The target, a bacterial DndE family protein: MNYLPNEIVLSVKTTHKFSYIKQKVGITPNIMARIAILKALELDLKPSNLETPESLNQKIPRDIAFGDYSDIFNFGIKEYIDNHSYTGDITELITNLIETGSYKIGNFKKYQDLETSL

The starting binder, an antibody Fv: VH: QVQLVQSGAEVRKPGASVTVSCKTSGYDLEDSFLVWVRQAPGQGLEWMGVIEGYLGNTYFAQKFKGRVTLTRDTSTSTVFMELSSLRSDDTAIYYCARYGPDPDDDDDYNFRFFWGQGTLVTVSS VL: DIVMTQSPLSLPVTPGEAASISCRSSQSLVDSYGDTYLDWYLQKPGQSPQLLIYLLSNRHTGVPHRFSGSGSGTEFTLKISRVEAEDVGVYYCMQYRGSITFGQGTKVEIK

Computed backbone of the complex, before any changes:
């Protein structure tokens, strides 16, 4: 079963942070979203429920967000849902996992700082 | 420095369309949102819609759905707002505003609004 | 839509005195991380709006320290500690927690 929605939604704060990272080091928001999800799944983070404004948040199509790695992310999301008995909206879950994971990444101004932040 | 320069004033008859351009500089258009706000004479500010610079997604205020089209040309860093089926009560100053990072502020990456100079659109018989 | 209500709508002031403008939202503007999505703008006569305060209380670069913003989730205040002649114009609060909406404006003028 495919748990990945047709698009992922970034919170406003995540939109700001990933734009900053792109501006400083050139890593695009879709790559940063992958890293943030993996970080949240690795640490088994329990995200808070976040309401996201609809007009000023970034939305990324599934194919751009996950690229060739859709199967891996689908498996990881399925395992998270099963392990936490999650019954809510999956787009909201992914938004909240990205937000929580992005908190663990930290801010950086140079590509070299990314390795330290992970 | 972020700058937004809008196209010049327009005069149209009811039923026509108008396009206002907003040329941006001092930041990457793909890193931000461009919103459109209008102000009728002697009135307050009214949001019309937004185009996201990265992927070109658009969102509109309910009042303007079906009449407003937003497009972007990233190669020229320009956003275009087209308002169709004009009525006399569409006479207003139309502003573009960029919602995005301040490139001169390394300490606060929170987005801020930077406004263009405005474009007067007059709709009269 | 989130309704923004400003008061007063007209504020005659004497230079050197303090001024206070209130804004109330129909819904909370605070997210789960504590950020409040409220800006204050000044539109001087014949000009576009200019940013004074973003995210409730952050002063934009170059804005004089006599301007300060504060508030709760639904009630917000812009204060001008000592009004100067250059501060005349219309002040707007704007929320962007949801679809963008503005207060009606507060016209500040010298009496």
């Amino acid at each position: 079963m495919n748990y990945l929605p047709n698009e992922i939604v970034l919170s406003v704060k995540t939109t700001h942070k990933f734009s900053y990272i792109k501006q400083k080091v050139g890593i695009t928001p879709n790559i940063m979203a992958r890293i943030a999800i993996l970080k949240a799944l690795e640490l088994d983070l329990k995200p808070s429920n976040l309401e996201t404004p609809e007009s000023l948040n970034q939305k990324i199509p599934r194919d751009i967000a996950f690229g060739d790695y859709s199967d891996i992310f689908n498996f990881g999301i399925k395992e998270y849902i099963d392990n936490h008995s999650y019954t809510g909206d999956i787009t909201e879950l992914i938004t909240n996992l990205i937000e929580t994971g992005s908190y663990k990444i930290g801010n950086f101004k140079k590509y070299q700082d990314l390795e330290t932040s992970l | 420095q972020v700058q937004l320069v809008q196209s010049g004033a327009e005069v149209r008859k009811p039923g026509a369309s108008v396009t206002v351009s907003c040329k941006t500089s001092g930041y990457d258009l793909e890193d931000s949102f461009l919103v459109w706000v209008r102000q009728a004479p002697g009135q307050g500010l009214e949001w019309m819609g937004v185009i996201e610079g990265y992927l070109g997604n658009t969102y509109f205020a309910q009042k303007f759905k079906g009449r407003v089209t937003l497009t972007r040309d990233t190669s020229t860093s320009t956003v275009f707002m087209e308002l169709s089926s004009l009525r006399s009560d569409d006479t207003a100053i139309y502003y573009c505003a960029r919602y995005g990072p301040d490139p001169d502020d390394d300490d606060d990456y929170n987005f801020r609004f930077f406004w263009g100079q405005g474009t007067l659109v007059t709709v009269s018989s | 839509d989130i309704v923004m209500t400003q008061s007063p709508l007209s504020l005659p002031v004497t230079p050197g005195e303090a001024a206070s403008i209130s804004c109330r939202s129909s819904q909370s503007l605070v997210d789960s991380y504590g950020d409040t999505y409220l800006d204050w703008y000044l539109q001087k006569p014949g000009q576009s709006p200019q940013l004074l305060i973003y995210l409730l209380s952050n002063r934009h670069t170059g804005v004089p320290h006599r301007f300060s913003g504060s508030g709760s989730g639904t009630e917000f205040t812009l204060k001008i500690s000592r009004v100067e002649a250059e501060d005349v114009g219309v002040y707007y609060c704007m929320q962007y927690r949801g679809s963008i909406t503005f207060g009606q404006g507060t016209k500040v003028e010298i009496k």

The site combines a helix (V12 to Q23), a long loop (S48 to Q58) and a short strand (K59 to P61). Binder side chains cluster around L56 and H16, while acidic ones meet K13 and K22. Heavy and light chain residues carry the prefixes H: and L:, target residues carry none, and numbering runs sequentially along each chain. All structures and binding changes here are computed, not measured.

## Round 1: H:Y54Q

In CDR-H2, H:Y54 lies against P29 and Q58 and hydrogen-bonds to N30. The H:Y54Q variant is predicted to bind about as strongly as the starting design, which remains the current lead. Glutamine trades those contacts for a hydrogen bond to Q58, suggesting that the ring is dispensable.

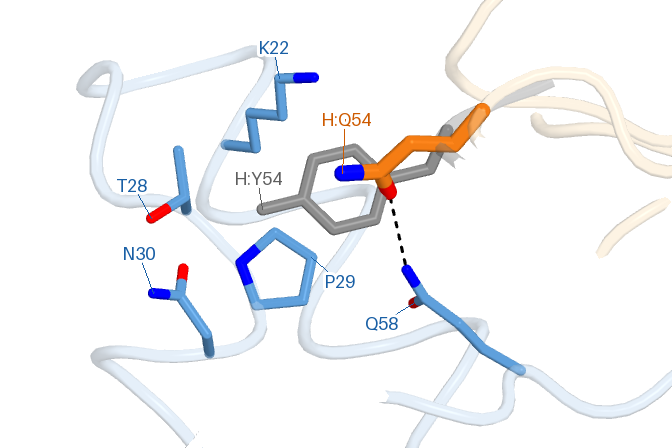
H:Y54Q near P29, N30 and Q58, with the old side chain gray, the new one orange and target residues blue. Only one of the repeated predictions is pictured each time, with dashes for its possible hydrogen bonds; the description keeps to bonds found in a majority of the models.

## Round 2: H:F113W

H:F113, in CDR-H3, touches L56. With H:F113W, predicted binding moves neither up nor down. Tryptophan meets the same leucine, so its extra surface apparently adds little.

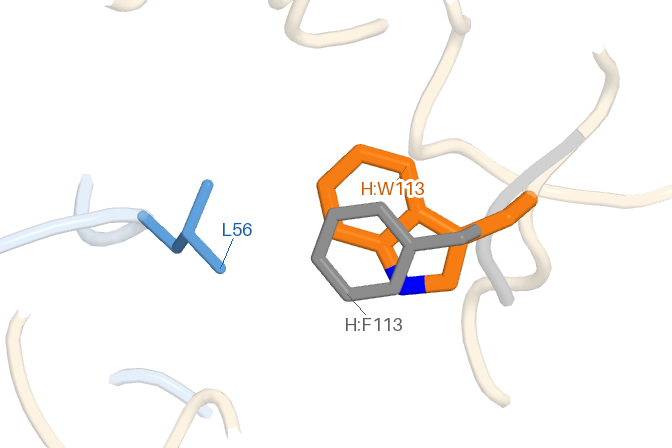
H:F113W beside L56.

## Round 3: H:Y109F

H:Y109, also in CDR-H3, spans H16, K17, Y20 and N107. Given H:Y109F, the binder is expected to bind no differently. Phenylalanine keeps these contacts and adds K13, so the hydroxyl seems unnecessary.

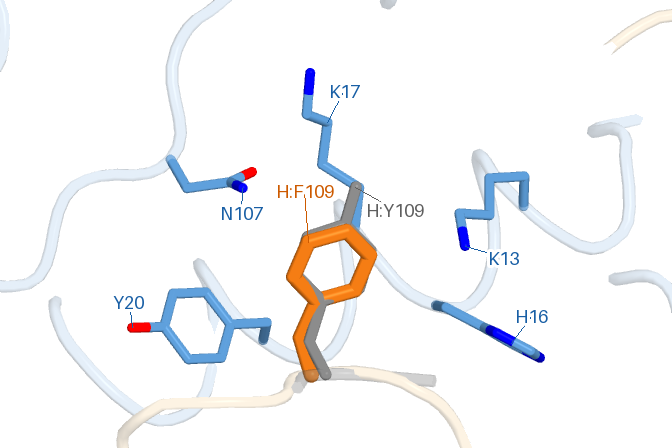
H:Y109F with K13, H16, K17, Y20 and N107.

## Round 4: L:S32D

In CDR-L1, L:S32 only grazes S48 and L50. Modelled binding after L:S32D remains comparable. Aspartate rests against L50 and hydrogen-bonds to its backbone, a gain perhaps offset by the cost of stripping water from a charged group.

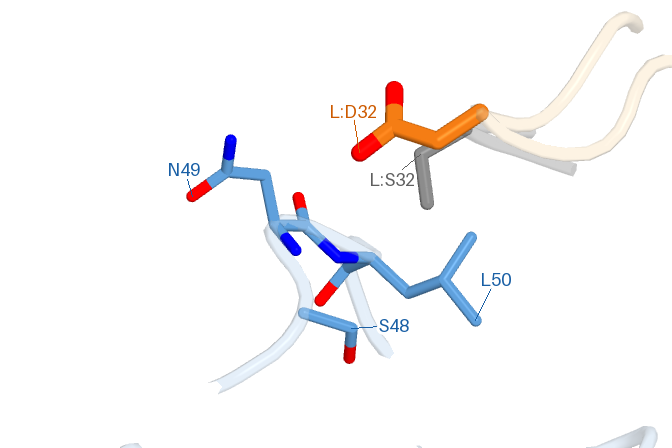
L:S32D beside S48, N49 and L50.

## Round 5: L:G98K

L:G98, in CDR-L3, makes faint contact with P53 and S55. For L:G98K, the predicted result is a gain in binding, and the variant becomes the current lead. Lysine merely brushes E54. Elsewhere, H:D28 gains a salt bridge to K22, and L:R97 loses a hydrogen bond to the E51 backbone. Positive charge may suit this acidic stretch, but the local contacts do not explain the gain.

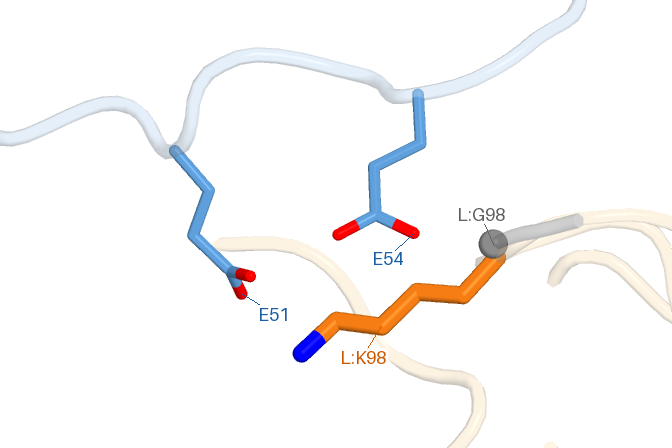
L:G98K near E51 and E54.

## Round 6: H:Y54F

In the current lead, H:Y54 only skims Q58. The edit H:Y54F is predicted to be binding-neutral. Phenylalanine settles against Q58, and together with round 1 this suggests a tolerant position.

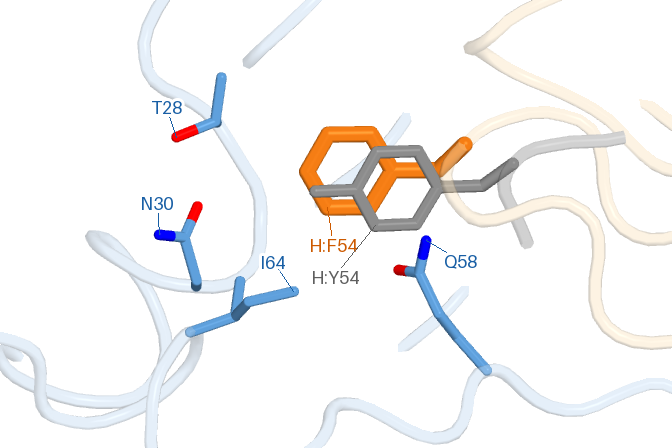
H:Y54F with T28, N30, Q58 and I64.

## Round 7: L:K98H

L:K98 sits just within reach of E54. In the L:K98H variant, the computed interaction is about as strong as in the current lead, which keeps its lysine. Histidine touches E54 just as lightly. Since it is mostly uncharged at neutral pH, the advantage over glycine may not require a full positive charge.

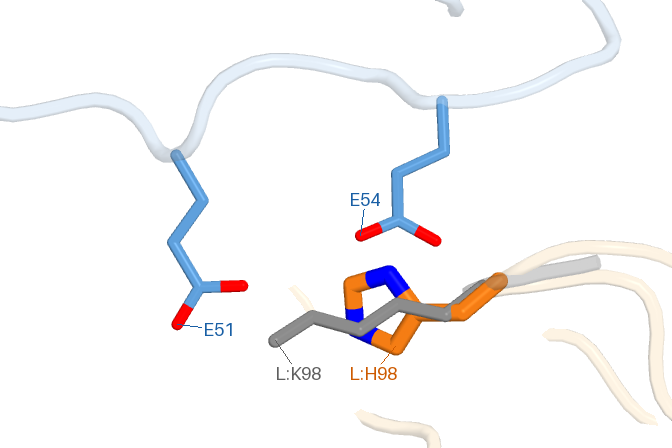
L:K98H near E51 and E54.

## Round 8: H:N57Y

H:N57, in CDR-H2, has little contact with K59 in the current lead. H:N57Y shifts predicted binding in neither direction and is set aside. Tyrosine lies along K59 and hydrogen-bonds to E7, but these contacts at the rim may be too exposed to matter.

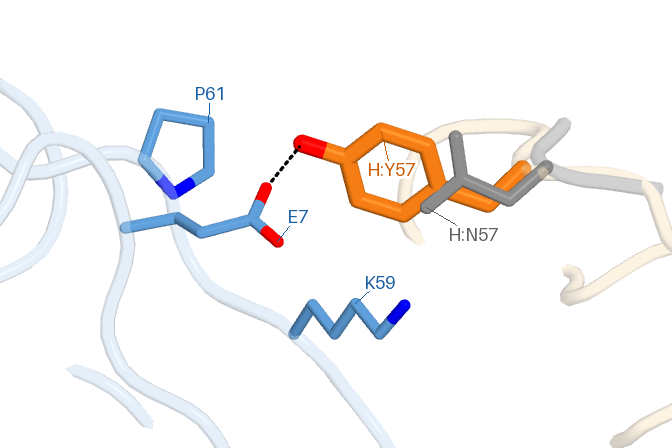
H:N57Y with E7, K59 and P61.

## Round 9: H:F111Y

In CDR-H3, H:F111 presses against T15, H16 and S19, and its backbone hydrogen-bonds to H16. Given H:F111Y, the binder is predicted to bind worse, so phenylalanine stays. Tyrosine keeps the packing and gains a hydrogen bond to S19, but the backbone bond to H16 disappears. Accommodating the hydroxyl may nudge the loop out of position.

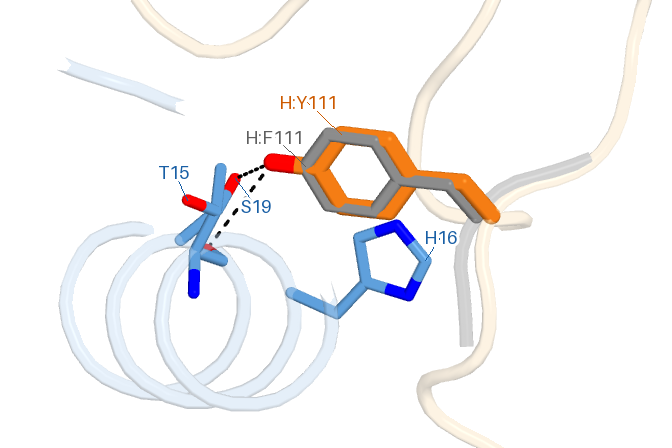
H:F111Y against T15, H16 and S19.

## Round 10: H:Y109A and L:D35E

H:Y109 covers H16, K17, Y20 and N107, while L:D35, in CDR-L1, forms a salt bridge with K13. After H:Y109A and L:D35E together, predicted binding deteriorates, and neither is kept. Glutamate preserves the salt bridge, whereas alanine reaches only Y20. Lost helix contact is a plausible cause, although the pair cannot separate the two edits.

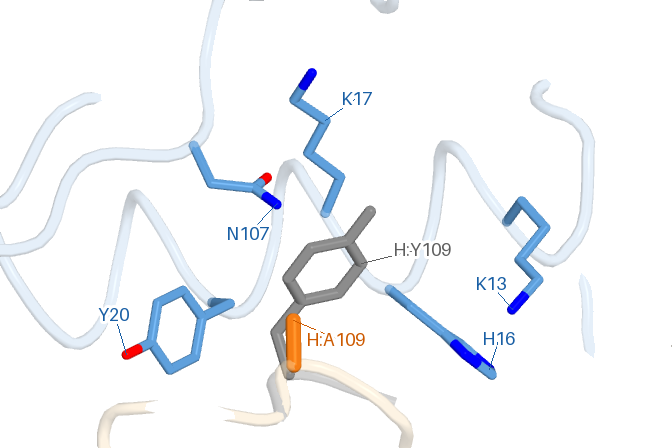
H:Y109A with K13, H16, K17, Y20 and N107.

## Round 11: H:Y109S

H:Y109S alone replaces the same ring that lies across H16, K17, Y20 and N107. The predicted result is a loss relative to the current lead, so tyrosine stays. Like alanine, serine touches only Y20. Both may simply be too short to engage H16 and its neighbors.

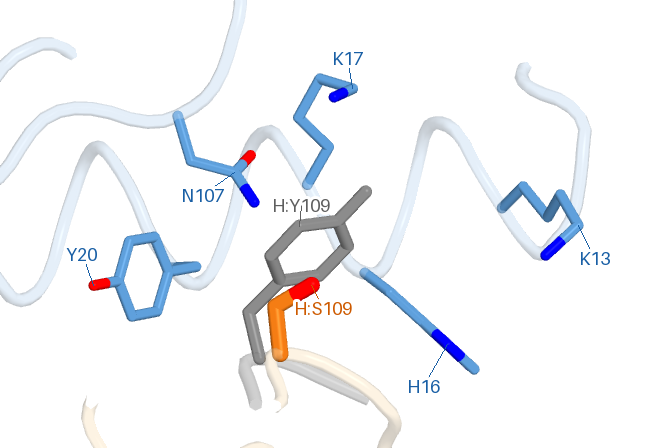
H:Y109S with K13, H16, K17, Y20 and N107.

## Round 12: L:R97Q

L:R97, in CDR-L3, now forms a salt bridge with E51. For this binder, L:R97Q is expected to be binding-neutral, and it is not adopted. Glutamine gives up the bridge and only grazes P53 and E54, which suggests that this ion pair contributes little.

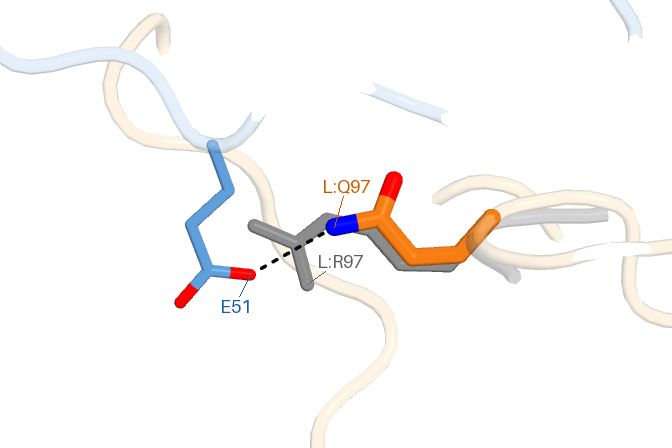
L:R97Q near E51.

## Round 13: L:S32G and L:R97N

In the current lead, L:S32 hydrogen-bonds to the N49 backbone and L:R97 pairs with E51. With L:S32G and L:R97N, the predicted interaction is stronger, and this variant becomes the current lead. L:G32 and L:N97 make backbone-to-backbone hydrogen bonds with E51 and E54, respectively. L:N97 and L:Y37 rest on P53, while L:D31 and L:Y37 gain polar contacts with K13. Smaller side chains may let the main chains approach each other, but neither edit can be credited alone.

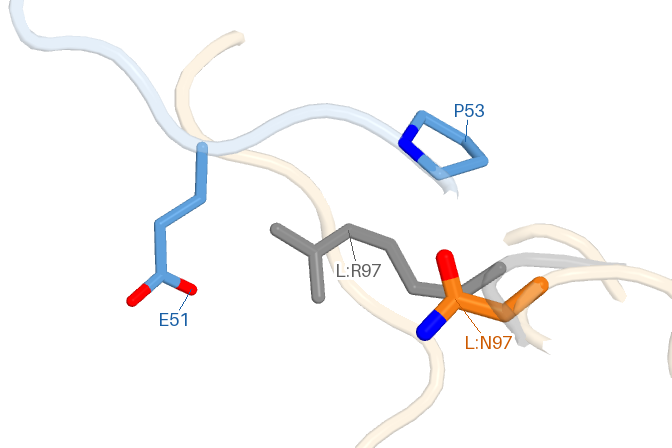
L:R97N beside E51 and P53.

## Round 14: H:N110F

H:N110, in CDR-H3, is at the edge of contact with H16. H:N110F leaves predicted binding level and is not carried forward. The ring finds no lasting partner on the target, probably because this position offers little surface to cover.

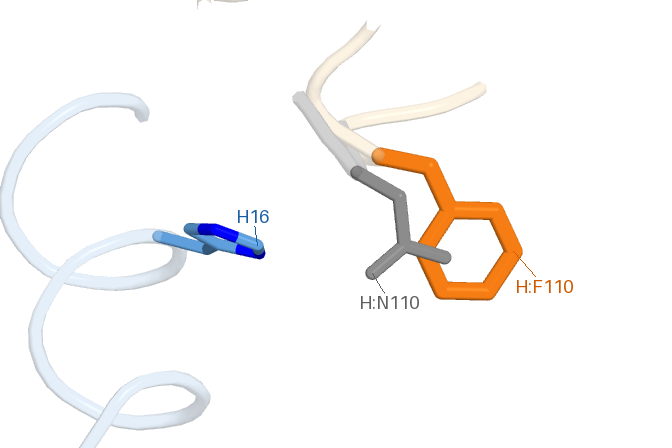
H:N110F near H16.

## Round 15: H:F111Y and L:K98S

H:F111 lies against H16 and S19, and L:K98 now forms a salt bridge with E54. Given H:F111Y and L:K98S, the binder is predicted to bind far worse, and both are dropped. The modelled complex is too uncertain for new contacts to be read. H:F111Y was already unfavorable alone, and removing the lysine may compound the damage, though its share is unknown.

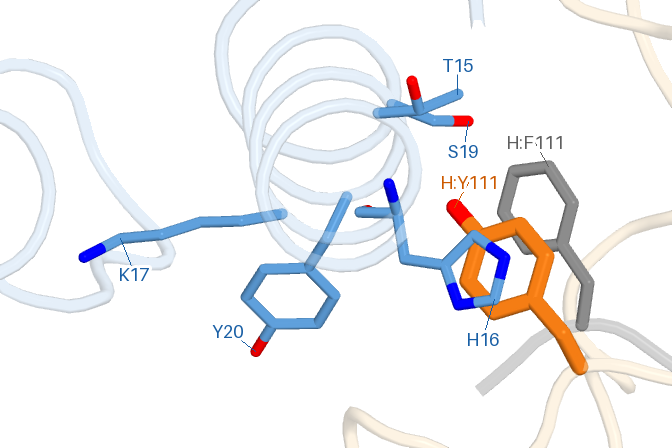
H:F111Y laid onto the earlier design's pose, with T15, H16, K17, S19 and Y20.

## Round 16: H:Y109D

H:Y109 still spans H16, K17, Y20 and N107. Predicted binding after H:Y109D improves, and the edit is kept. Aspartate touches fewer residues but lies against H16 and hydrogen-bonds to it, and H:Y99 gains contact with H16 too. A carboxylate suits a histidine flanked by K13 and K17. Engaging H16 may therefore matter more than bulk: tyrosine, phenylalanine and aspartate all do so, whereas alanine and serine, tried on an earlier lead, do not.

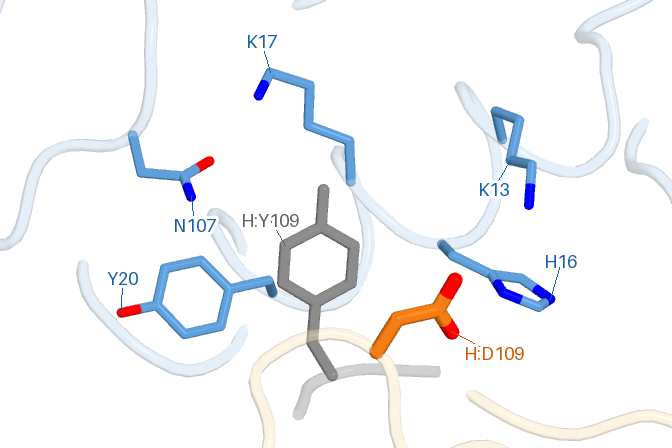
H:Y109D with K13, H16, K17, Y20 and N107.

## What the target wants

The best design carries L:G98K, L:S32G, L:R97N and H:Y109D. It is predicted to bind far better than the start, with a confidently modelled interface.

Its sequence: VH: QVQLVQSGAEVRKPGASVTVSCKTSGYDLEDSFLVWVRQAPGQGLEWMGVIEGYLGNTYFAQKFKGRVTLTRDTSTSTVFMELSSLRSDDTAIYYCARYGPDPDDDDDDNFRFFWGQGTLVTVSS VL: DIVMTQSPLSLPVTPGEAASISCRSSQSLVDGYGDTYLDWYLQKPGQSPQLLIYLLSNRHTGVPHRFSGSGSGTEFTLKISRVEAEDVGVYYCMQYNKSITFGQGTKVEIK

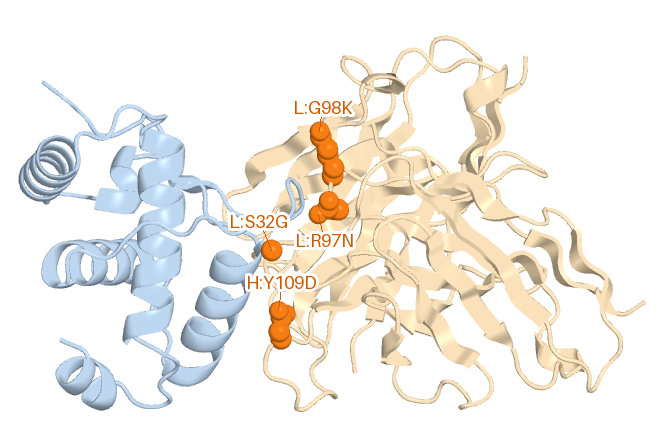
The final complex, with the target pale blue, the binder pale orange and side chains that differ from the start as orange spheres.

The modelled interface surrounds L56 with nonpolar and aromatic side chains (H:F33, H:V50, H:Y99 and L:Y96). Acids meet K22 (H:D28, H:E30 and H:D31) and K13 (L:D31 and L:D35). Most of these positions were never varied, so their importance is inferred from structure.

On the helix, the predictions favor phenylalanine at H:111 and a side chain at H:109 that engages H16, with aspartate the best of those tried. Along the loop from E51 to S55, they favor glycine at L:32 together with asparagine at L:97, which permit backbone pairing, and lysine or histidine over glycine at L:98. Larger rings at H:57, H:110 and H:113 bring no predicted benefit, and H:54 is tolerant. The predictions argue against alanine or serine at H:109 and against tyrosine at H:111, especially when combined with serine at L:98.